# Fitting an antibody to a Pseudomonas DUF3509 protein

A surface that mixes acidic, basic and nonpolar side chains poses an awkward chemical problem: a binder must cover the nonpolar parts while leaving each polar group either a partner or access to water. The site considered here, on a DUF3509 domain-containing protein from Pseudomonas, spreads such a mixture over helices, strands and loops.

Target sequence: MSPERIAEILEQYLPFYECRISREADGQLTLHFDSRVTTRTHFTIPGVQPELITSEPAVRALSRALGNEFALVRAGQRRAPQVAAFGLHQGR

Starting antibody Fv: VH: EVKLVESGGGLVKPGGSLKLSCAASGFTFSKYIMSWVRQTPEKRLEWVVSINGVDIFQYLDSVKGRFTVSRDNARNILYLQMTSLRSEDTAMYFCAREPLRSTGGGYGMDVWGAGTSVTVSS VL: DVLMTQTPLSLPVSLGDQASISCRSSQTSLYENETLRLDWFLQKPGQSPKLLIYKISNRASGVPDRFSGSGSGTDFTLKISRVEAEDLGVYYCFQMSESSATFGGGTKLEIK

Predicted complex (target, then binder):
């Protein structure tokens, strides 16, 4: 699945964010999210393993985990989103 | 040519039902947020509902449970099923599209239809 | 819900005047130093609304540069540097948050 397709799916399941994806030299992905509803909110999710997001259900699971973390950051309960710490699991 | 055409408005009695349609052309319909926005006789604009390409949707609180948005991506049609209609639902109903990405022209409800009129009256 | 209050309700002008329209939200962003997105629309008589300004200060495609938007916190302004006849109509601000989406009550720009 291309980074462009992954970004499109993430944006549909995270409708308040625009997503861009960059590939690092080691092959890991970095996800960049800009808020659609504020002027300066930006989240960066480094170190995403492409083999964990090879299907739309896996990308949807990632979007759910990110949505939960973004909500915690907005509520002041996190300094930054922590996807790797929660483990992105193939559940669907 | 990007185009949105609403239909299905009319006169209904309180408690009645009506289904609105919005036919879209000239863009990749499934990749846009689609919205219903209504304008009351007092000229107030009210956002009603938005739905994205994977059927995630959000509603104005006052229509929740009474209105159902859906979309048919194969036919490029947005729907609004309205039930338990009240006099305060009387309005011109517009559909609008919203791009997901900032590209050239930005984002926001950048294309609107001409609207379809709904009157809820005894 | 976020309440959007527009002032004035009616703004009579002469052609060529500068015009200034205000919009105030009842809420700010939950994040420190963040401003909620605000869009501006113009509705000319007998037409649907048209997007003028998105995300506070960005002009939509085809919008003349005499229109400018600004603001932060809860206070936002639309300015028209020289009003032309085609600018007459009703202006609405619009705010979307993760919890709500609301329009202001409108400001009618009209000839004195």

Binder residues are marked HC (heavy chain) or LC (light chain), and numbering is sequential along each chain. All complexes are computed models, and the binding outcomes drawn from them are predictions rather than measurements. Each design is made from the template, the best design up to that point.

## HC R101T

HC R101, in CDR-H3, lies against target E11 and forms a salt bridge with it. What happens when a small, uncharged threonine takes its place?

The substitution is predicted to be neutral, and the template stays. HC T101 hydrogen-bonds to target E11 through its backbone and rests against target E18, which gains a salt bridge with LC K55. CDR-H3 loses backbone hydrogen bonds to target R36 and E18, so gains and losses plausibly cancel.

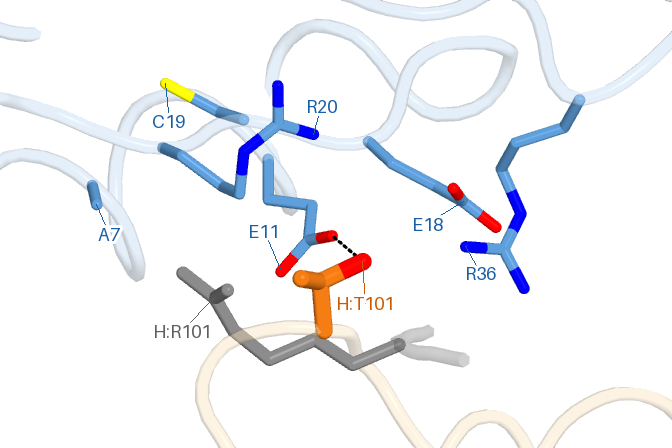
HC R101T is shown near target E11, E18 and R36, with the old side chain gray, the new one orange and target residues blue. The close-ups each come from a single predicted structure, whose polar contacts are dashed; the description keeps to bonds found in a majority of the models.

## HC I56Q and HC R101K

HC I56, in CDR-H2, contacts target Y13, while HC R101 pairs with target E11. How does a design with glutamine and lysine at these respective positions fare?

The modelled interface is about as good as before, and neither substitution is kept. HC Q56 still meets target Y13. Despite its charge, HC K101 behaves like the threonine, trading the salt bridge for a backbone hydrogen bond to target E11 and contact with target E18. That salt bridge appears replaceable.

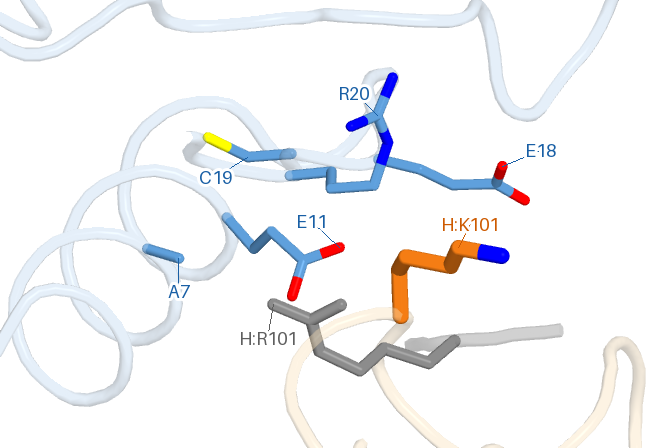
HC R101K is shown with target A7, E11 and E18.

## LC Y31P

LC Y31, in CDR-L1, leans on target V73 and R74 and hydrogen-bonds to the latter's backbone. What follows from exchanging it for proline?

The modelled interface improves, and this design becomes the template. LC P31 only grazes target T39 and R40, and LC I56 loses contact with target T39, so the contacts do not explain the gain. Proline restricts the backbone and may favor a loop shape that suits the site.

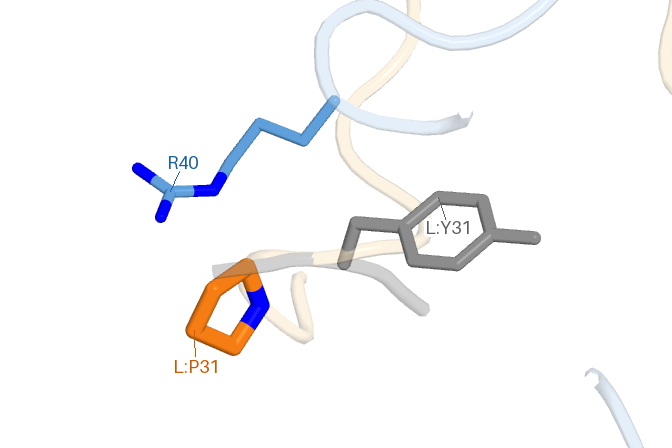
LC Y31P is shown near target R40, with the old binder laid onto the new pose.

## HC S30G and HC N52R

HC S30, in CDR-H1, brushes target Q12, and HC N52, in CDR-H2, hydrogen-bonds to that residue's backbone. What if the serine shrinks to glycine and the asparagine grows to arginine?

The pair is predicted to destabilize the complex and is dropped. HC R52 forms a salt bridge with target E11 and bonds to the backbones of target E11 and P15, but sits near the positive target R36. Meanwhile HC V54 and HC I56 lose their hold on the target Q12–Y13 patch. Repulsion and lost packing may outweigh the new bonds, though the glycine could also contribute.

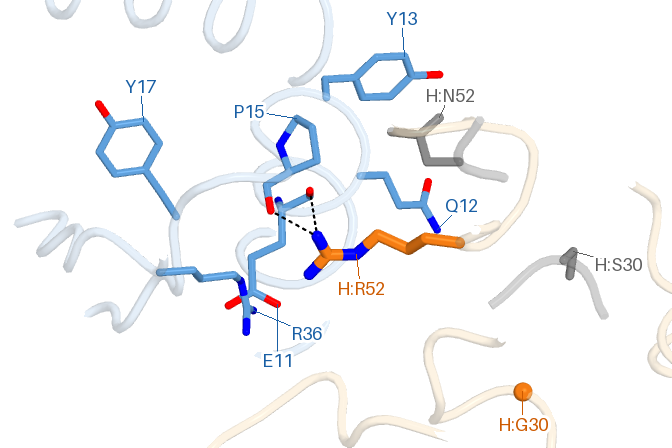
HC N52R and HC S30G are shown with target E11, Q12, Y13, P15 and R36.

## LC R37L

LC R37, in CDR-L1, sits against target V37, their backbones hydrogen-bonded, with its charge near target R36. What does leucine do here?

It is predicted to stabilize the complex greatly and enters the template. LC L37 keeps the backbone bond and lies along target R36, V37, T38 and T39. The likely explanation is that an uncharged side chain relieves repulsion while covering more of this loop. Elsewhere, HC R101 gives up its salt bridge with target E11.

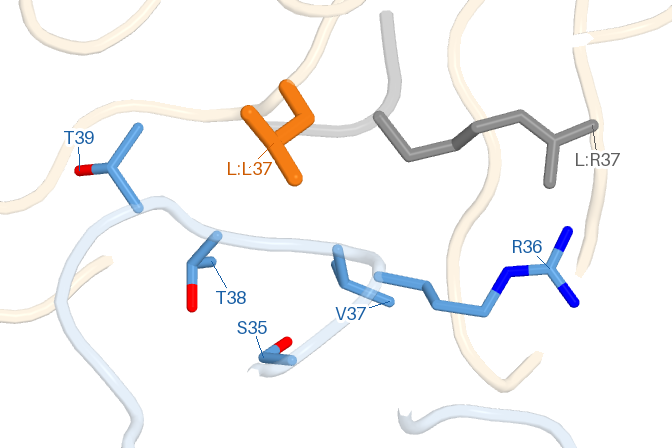
LC R37L is shown beside target S35 through T39.

## HC G53D and HC L100E

The backbone of HC G53, in CDR-H2, hydrogen-bonds to target Q12, and HC L100, in CDR-H3, rests on target E11 and Q12. How does the site respond to acids at both positions?

The design is predicted to be strongly deleterious and is set aside. Its pose is too uncertain for new contacts to be read. Added negative charge may be repelled by target E8 and E11, but the loss of glycine's flexibility or leucine's packing could matter too.

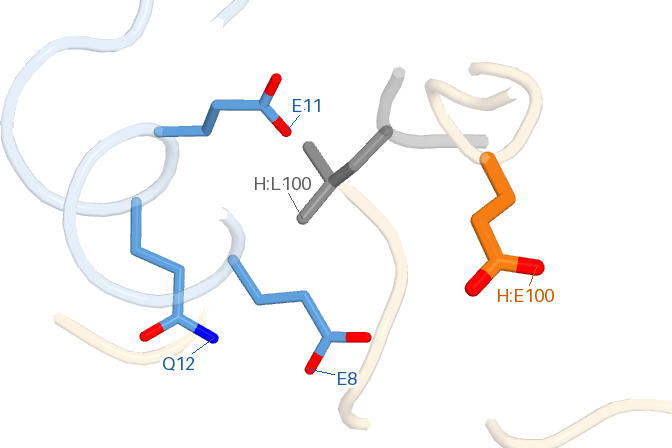
HC L100E is shown with target E8, E11 and Q12.

## LC S99E

LC S99, in CDR-L3, makes no lasting contact with the target. What is the effect of glutamate there?

The predicted effect is neutral, leaving the template unchanged. LC E99 also stays clear of the target, so its charge probably remains in water.

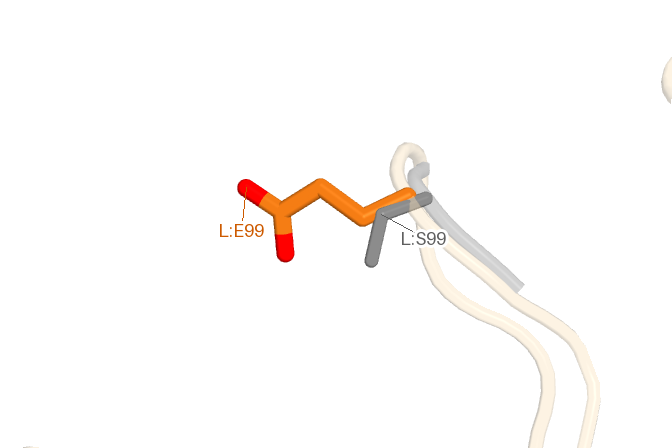
LC S99E is shown with no target residue close enough to draw.

## HC L100F and HC Y107W

In CDR-H3, HC L100 covers target E11 and Q12, while HC Y107 just reaches target E18. What comes of enlarging them to phenylalanine and tryptophan?

The modelled interface deteriorates, so neither is retained. HC F100 meets the same residues as leucine, and HC W107 presses against target E18 and R36. However, packing is lost between HC K31 and target E8 and between LC E34 and target T38. The extra bulk may disturb the fit elsewhere, though neither ring can be singled out.

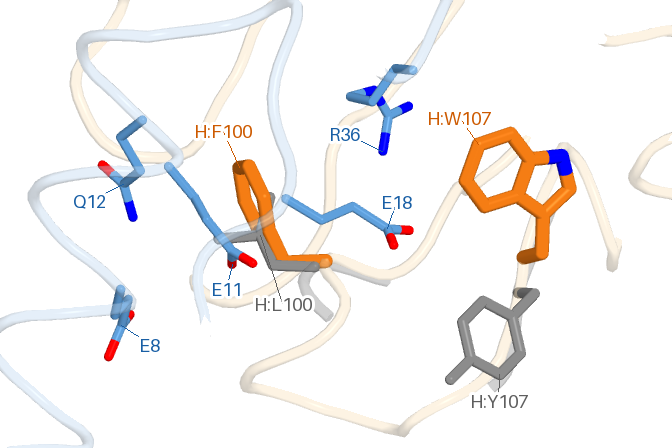
HC L100F and HC Y107W are shown with target E11, Q12, E18 and R36.

## HC K31N

HC K31, in CDR-H1, lies against target E8. How does the shorter, uncharged asparagine compare?

This substitution is predicted to destabilize the complex severely, and lysine stays. HC N31 scarcely reaches target E8. Lysine probably supplies both the length to meet this glutamate and a complementary charge, consistent with their salt bridge in the starting model.

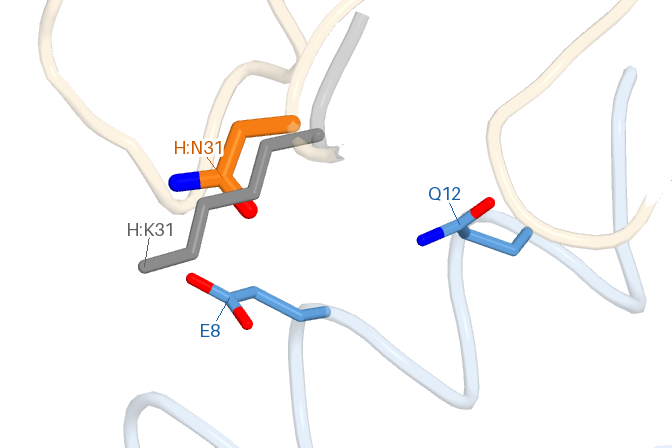
HC K31N is shown near target E8 and Q12.

## HC V54T

HC V54, in CDR-H2, nestles against target Q12 and Y13. Threonine has nearly the same shape, with a hydroxyl in place of a methyl. What does that exchange do?

The modelled interface deteriorates sharply, and the template keeps valine. HC T54 has no stable target contact, HC G53 loses its bond to target Q12, and HC I56 leaves target Y13. A new contact between HC F57 and target P15 does not compensate. The cost of taking a hydroxyl out of water may be what unseats the loop.

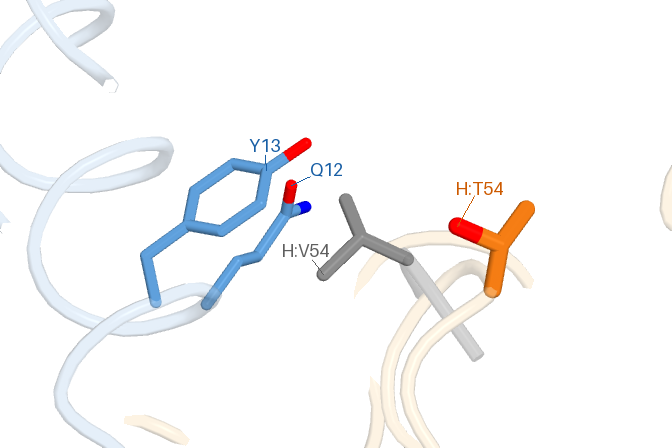
HC V54T is shown with target Q12 and Y13.

## HC V54D

The same HC V54, in contact with target Q12 and Y13, now becomes aspartate. How does a charged side chain fare?

Aspartate is predicted to be highly deleterious and is not adopted. Yet HC D54 still touches target Q12 and Y13 and adds a backbone hydrogen bond to the glutamine, while LC E34 loses contacts with target T38 and T39. Together with threonine, this suggests that the position needs a nonpolar side chain: a polar group can touch the patch and still cost too much to bury.

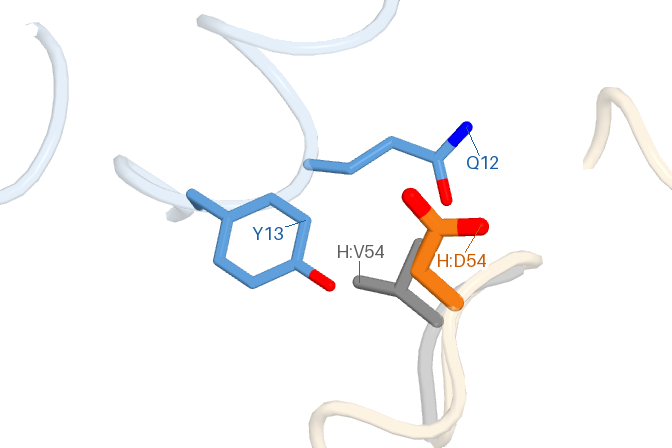
HC V54D is shown with target Q12 and Y13.

## LC L36G

LC L36, in CDR-L1, makes only glancing contact with target V37 and T38. What happens when its side chain is removed?

The predicted stability hardly changes, and leucine remains in the template. LC G36 is just as peripheral. LC M96 gains contact with target V37 while LC E34 loses contacts along target T38–R40, shifts that may offset each other.

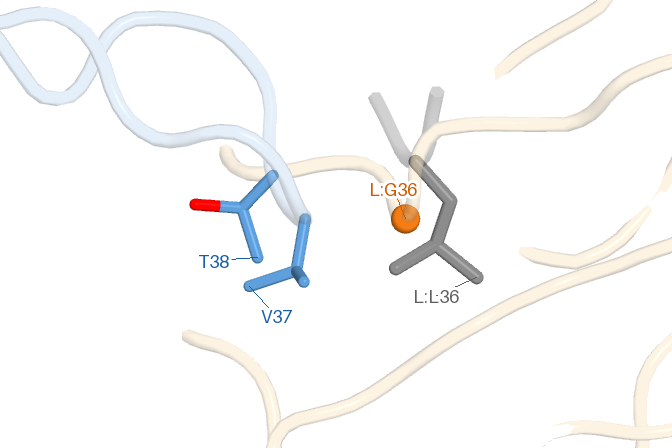
LC L36G is shown near target V37 and T38.

## HC R101A and LC L37Y

In the template, HC R101 touches target E18 and bonds through its backbone to target E11. LC L37 lines target R36–T39, with a backbone bond to target V37. What results from alanine at the first position and tyrosine at the second?

The combination is predicted to be beneficial and becomes the template. Both new residues preserve their predecessors' contacts. HC Y107 now rests on target R36 and hydrogen-bonds to its backbone, although LC E34 loses contacts with target T39 and R40. The new tyrosine may cover the loop more fully, or alanine may let CDR-H3 settle, but their contributions cannot be separated.

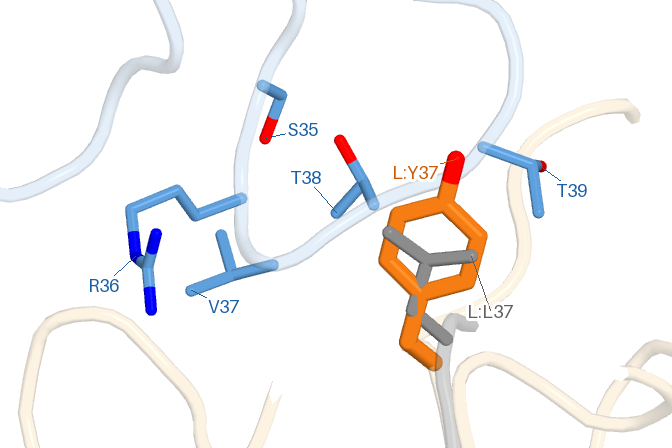
LC L37Y is shown beside target S35 through T39.

## HC L100K and HC Y107F

HC L100 sits on target E11 and Q12, and HC Y107 contacts target R36 and bonds to its backbone. What if the leucine becomes lysine and the tyrosine loses its hydroxyl?

The modelled interface deteriorates greatly, and the template stands. HC K100 finds no steady partner despite the nearby glutamates, and backbone hydrogen bonds from HC S30, HC G53 and HC A101 to target Q12 or E11 disappear. HC F107 contacts target F16, R36 and V37 but lacks tyrosine's hydrogen bond. A looser grip on the target helix is a plausible cause, though either substitution could be responsible.

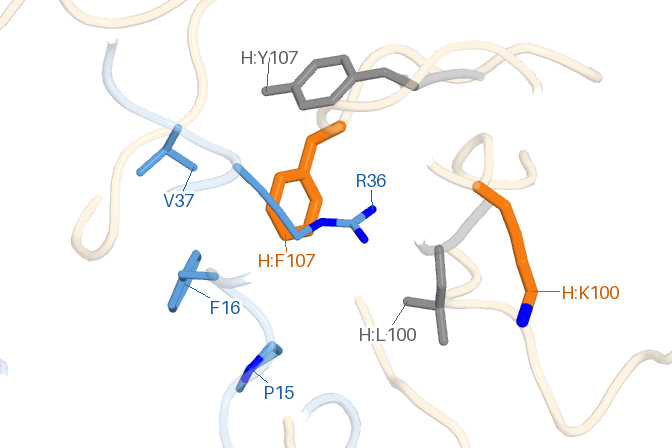
HC Y107F and HC L100K are shown with target P15, F16, R36 and V37, with the old binder laid onto the new pose.

## HC S30T and HC I33L

In CDR-H1, the backbone of HC S30 hydrogen-bonds to target Q12, and HC I33 lightly touches target R36. How do their close relatives, threonine and leucine, perform?

Together they are predicted to destabilize the complex and are not carried forward. Their own contacts are unchanged, but HC Y107 loses its packing and hydrogen bond with target R36, and HC S102 no longer rests on target E8. Altered branching at either position may nudge CDR-H3 out of place.

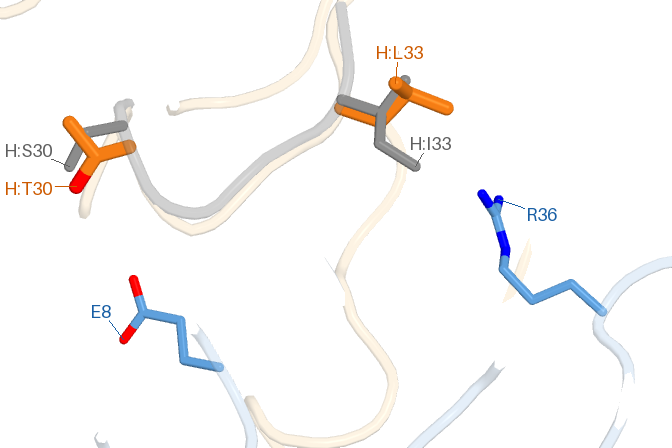
HC S30T and HC I33L are shown with target E8 and R36.

## What this target wants from a binder

The best design overall carries HC R101A, LC Y31P and LC R37Y, the last reached by way of leucine. It is predicted to form a far more stable complex than the starting antibody, and its interface is modelled with confidence.

Final sequence: VH: EVKLVESGGGLVKPGGSLKLSCAASGFTFSKYIMSWVRQTPEKRLEWVVSINGVDIFQYLDSVKGRFTVSRDNARNILYLQMTSLRSEDTAMYFCAREPLASTGGGYGMDVWGAGTSVTVSS VL: DVLMTQTPLSLPVSLGDQASISCRSSQTSLPENETLYLDWFLQKPGQSPKLLIYKISNRASGVPDRFSGSGSGTDFTLKISRVEAEDLGVYYCFQMSESSATFGGGTKLEIK

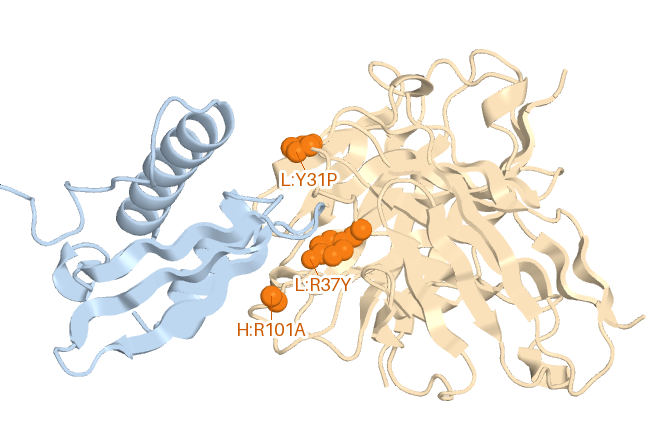
The whole final complex is shown with the target pale blue, the binder pale orange and side chains that differ from the start as orange spheres.

Along the target R36–T39 loop, the predictions favor a sizeable uncharged side chain, leucine or tyrosine, at LC 37, with proline at nearby LC 31. Target R36 is met by the acidic HC E98 and the ring of HC Y107. Opposite charges also pair LC K55 with target E18 and LC E98 with target R74.

Along the target helix from E8 to Y13, they favor a long, positive side chain at HC 31 and a small nonpolar one at HC 54. Keeping HC N52, HC G53, HC L100 and HC Y107 also looks preferable, although that evidence comes only from paired substitutions. HC 101 needs neither length nor charge, and LC 36 and LC 99 tolerate the substitutions tried.

The predictions argue against positive charge beside target R36, polar side chains at HC 54 and, less certainly, charge or extra bulk at HC 100.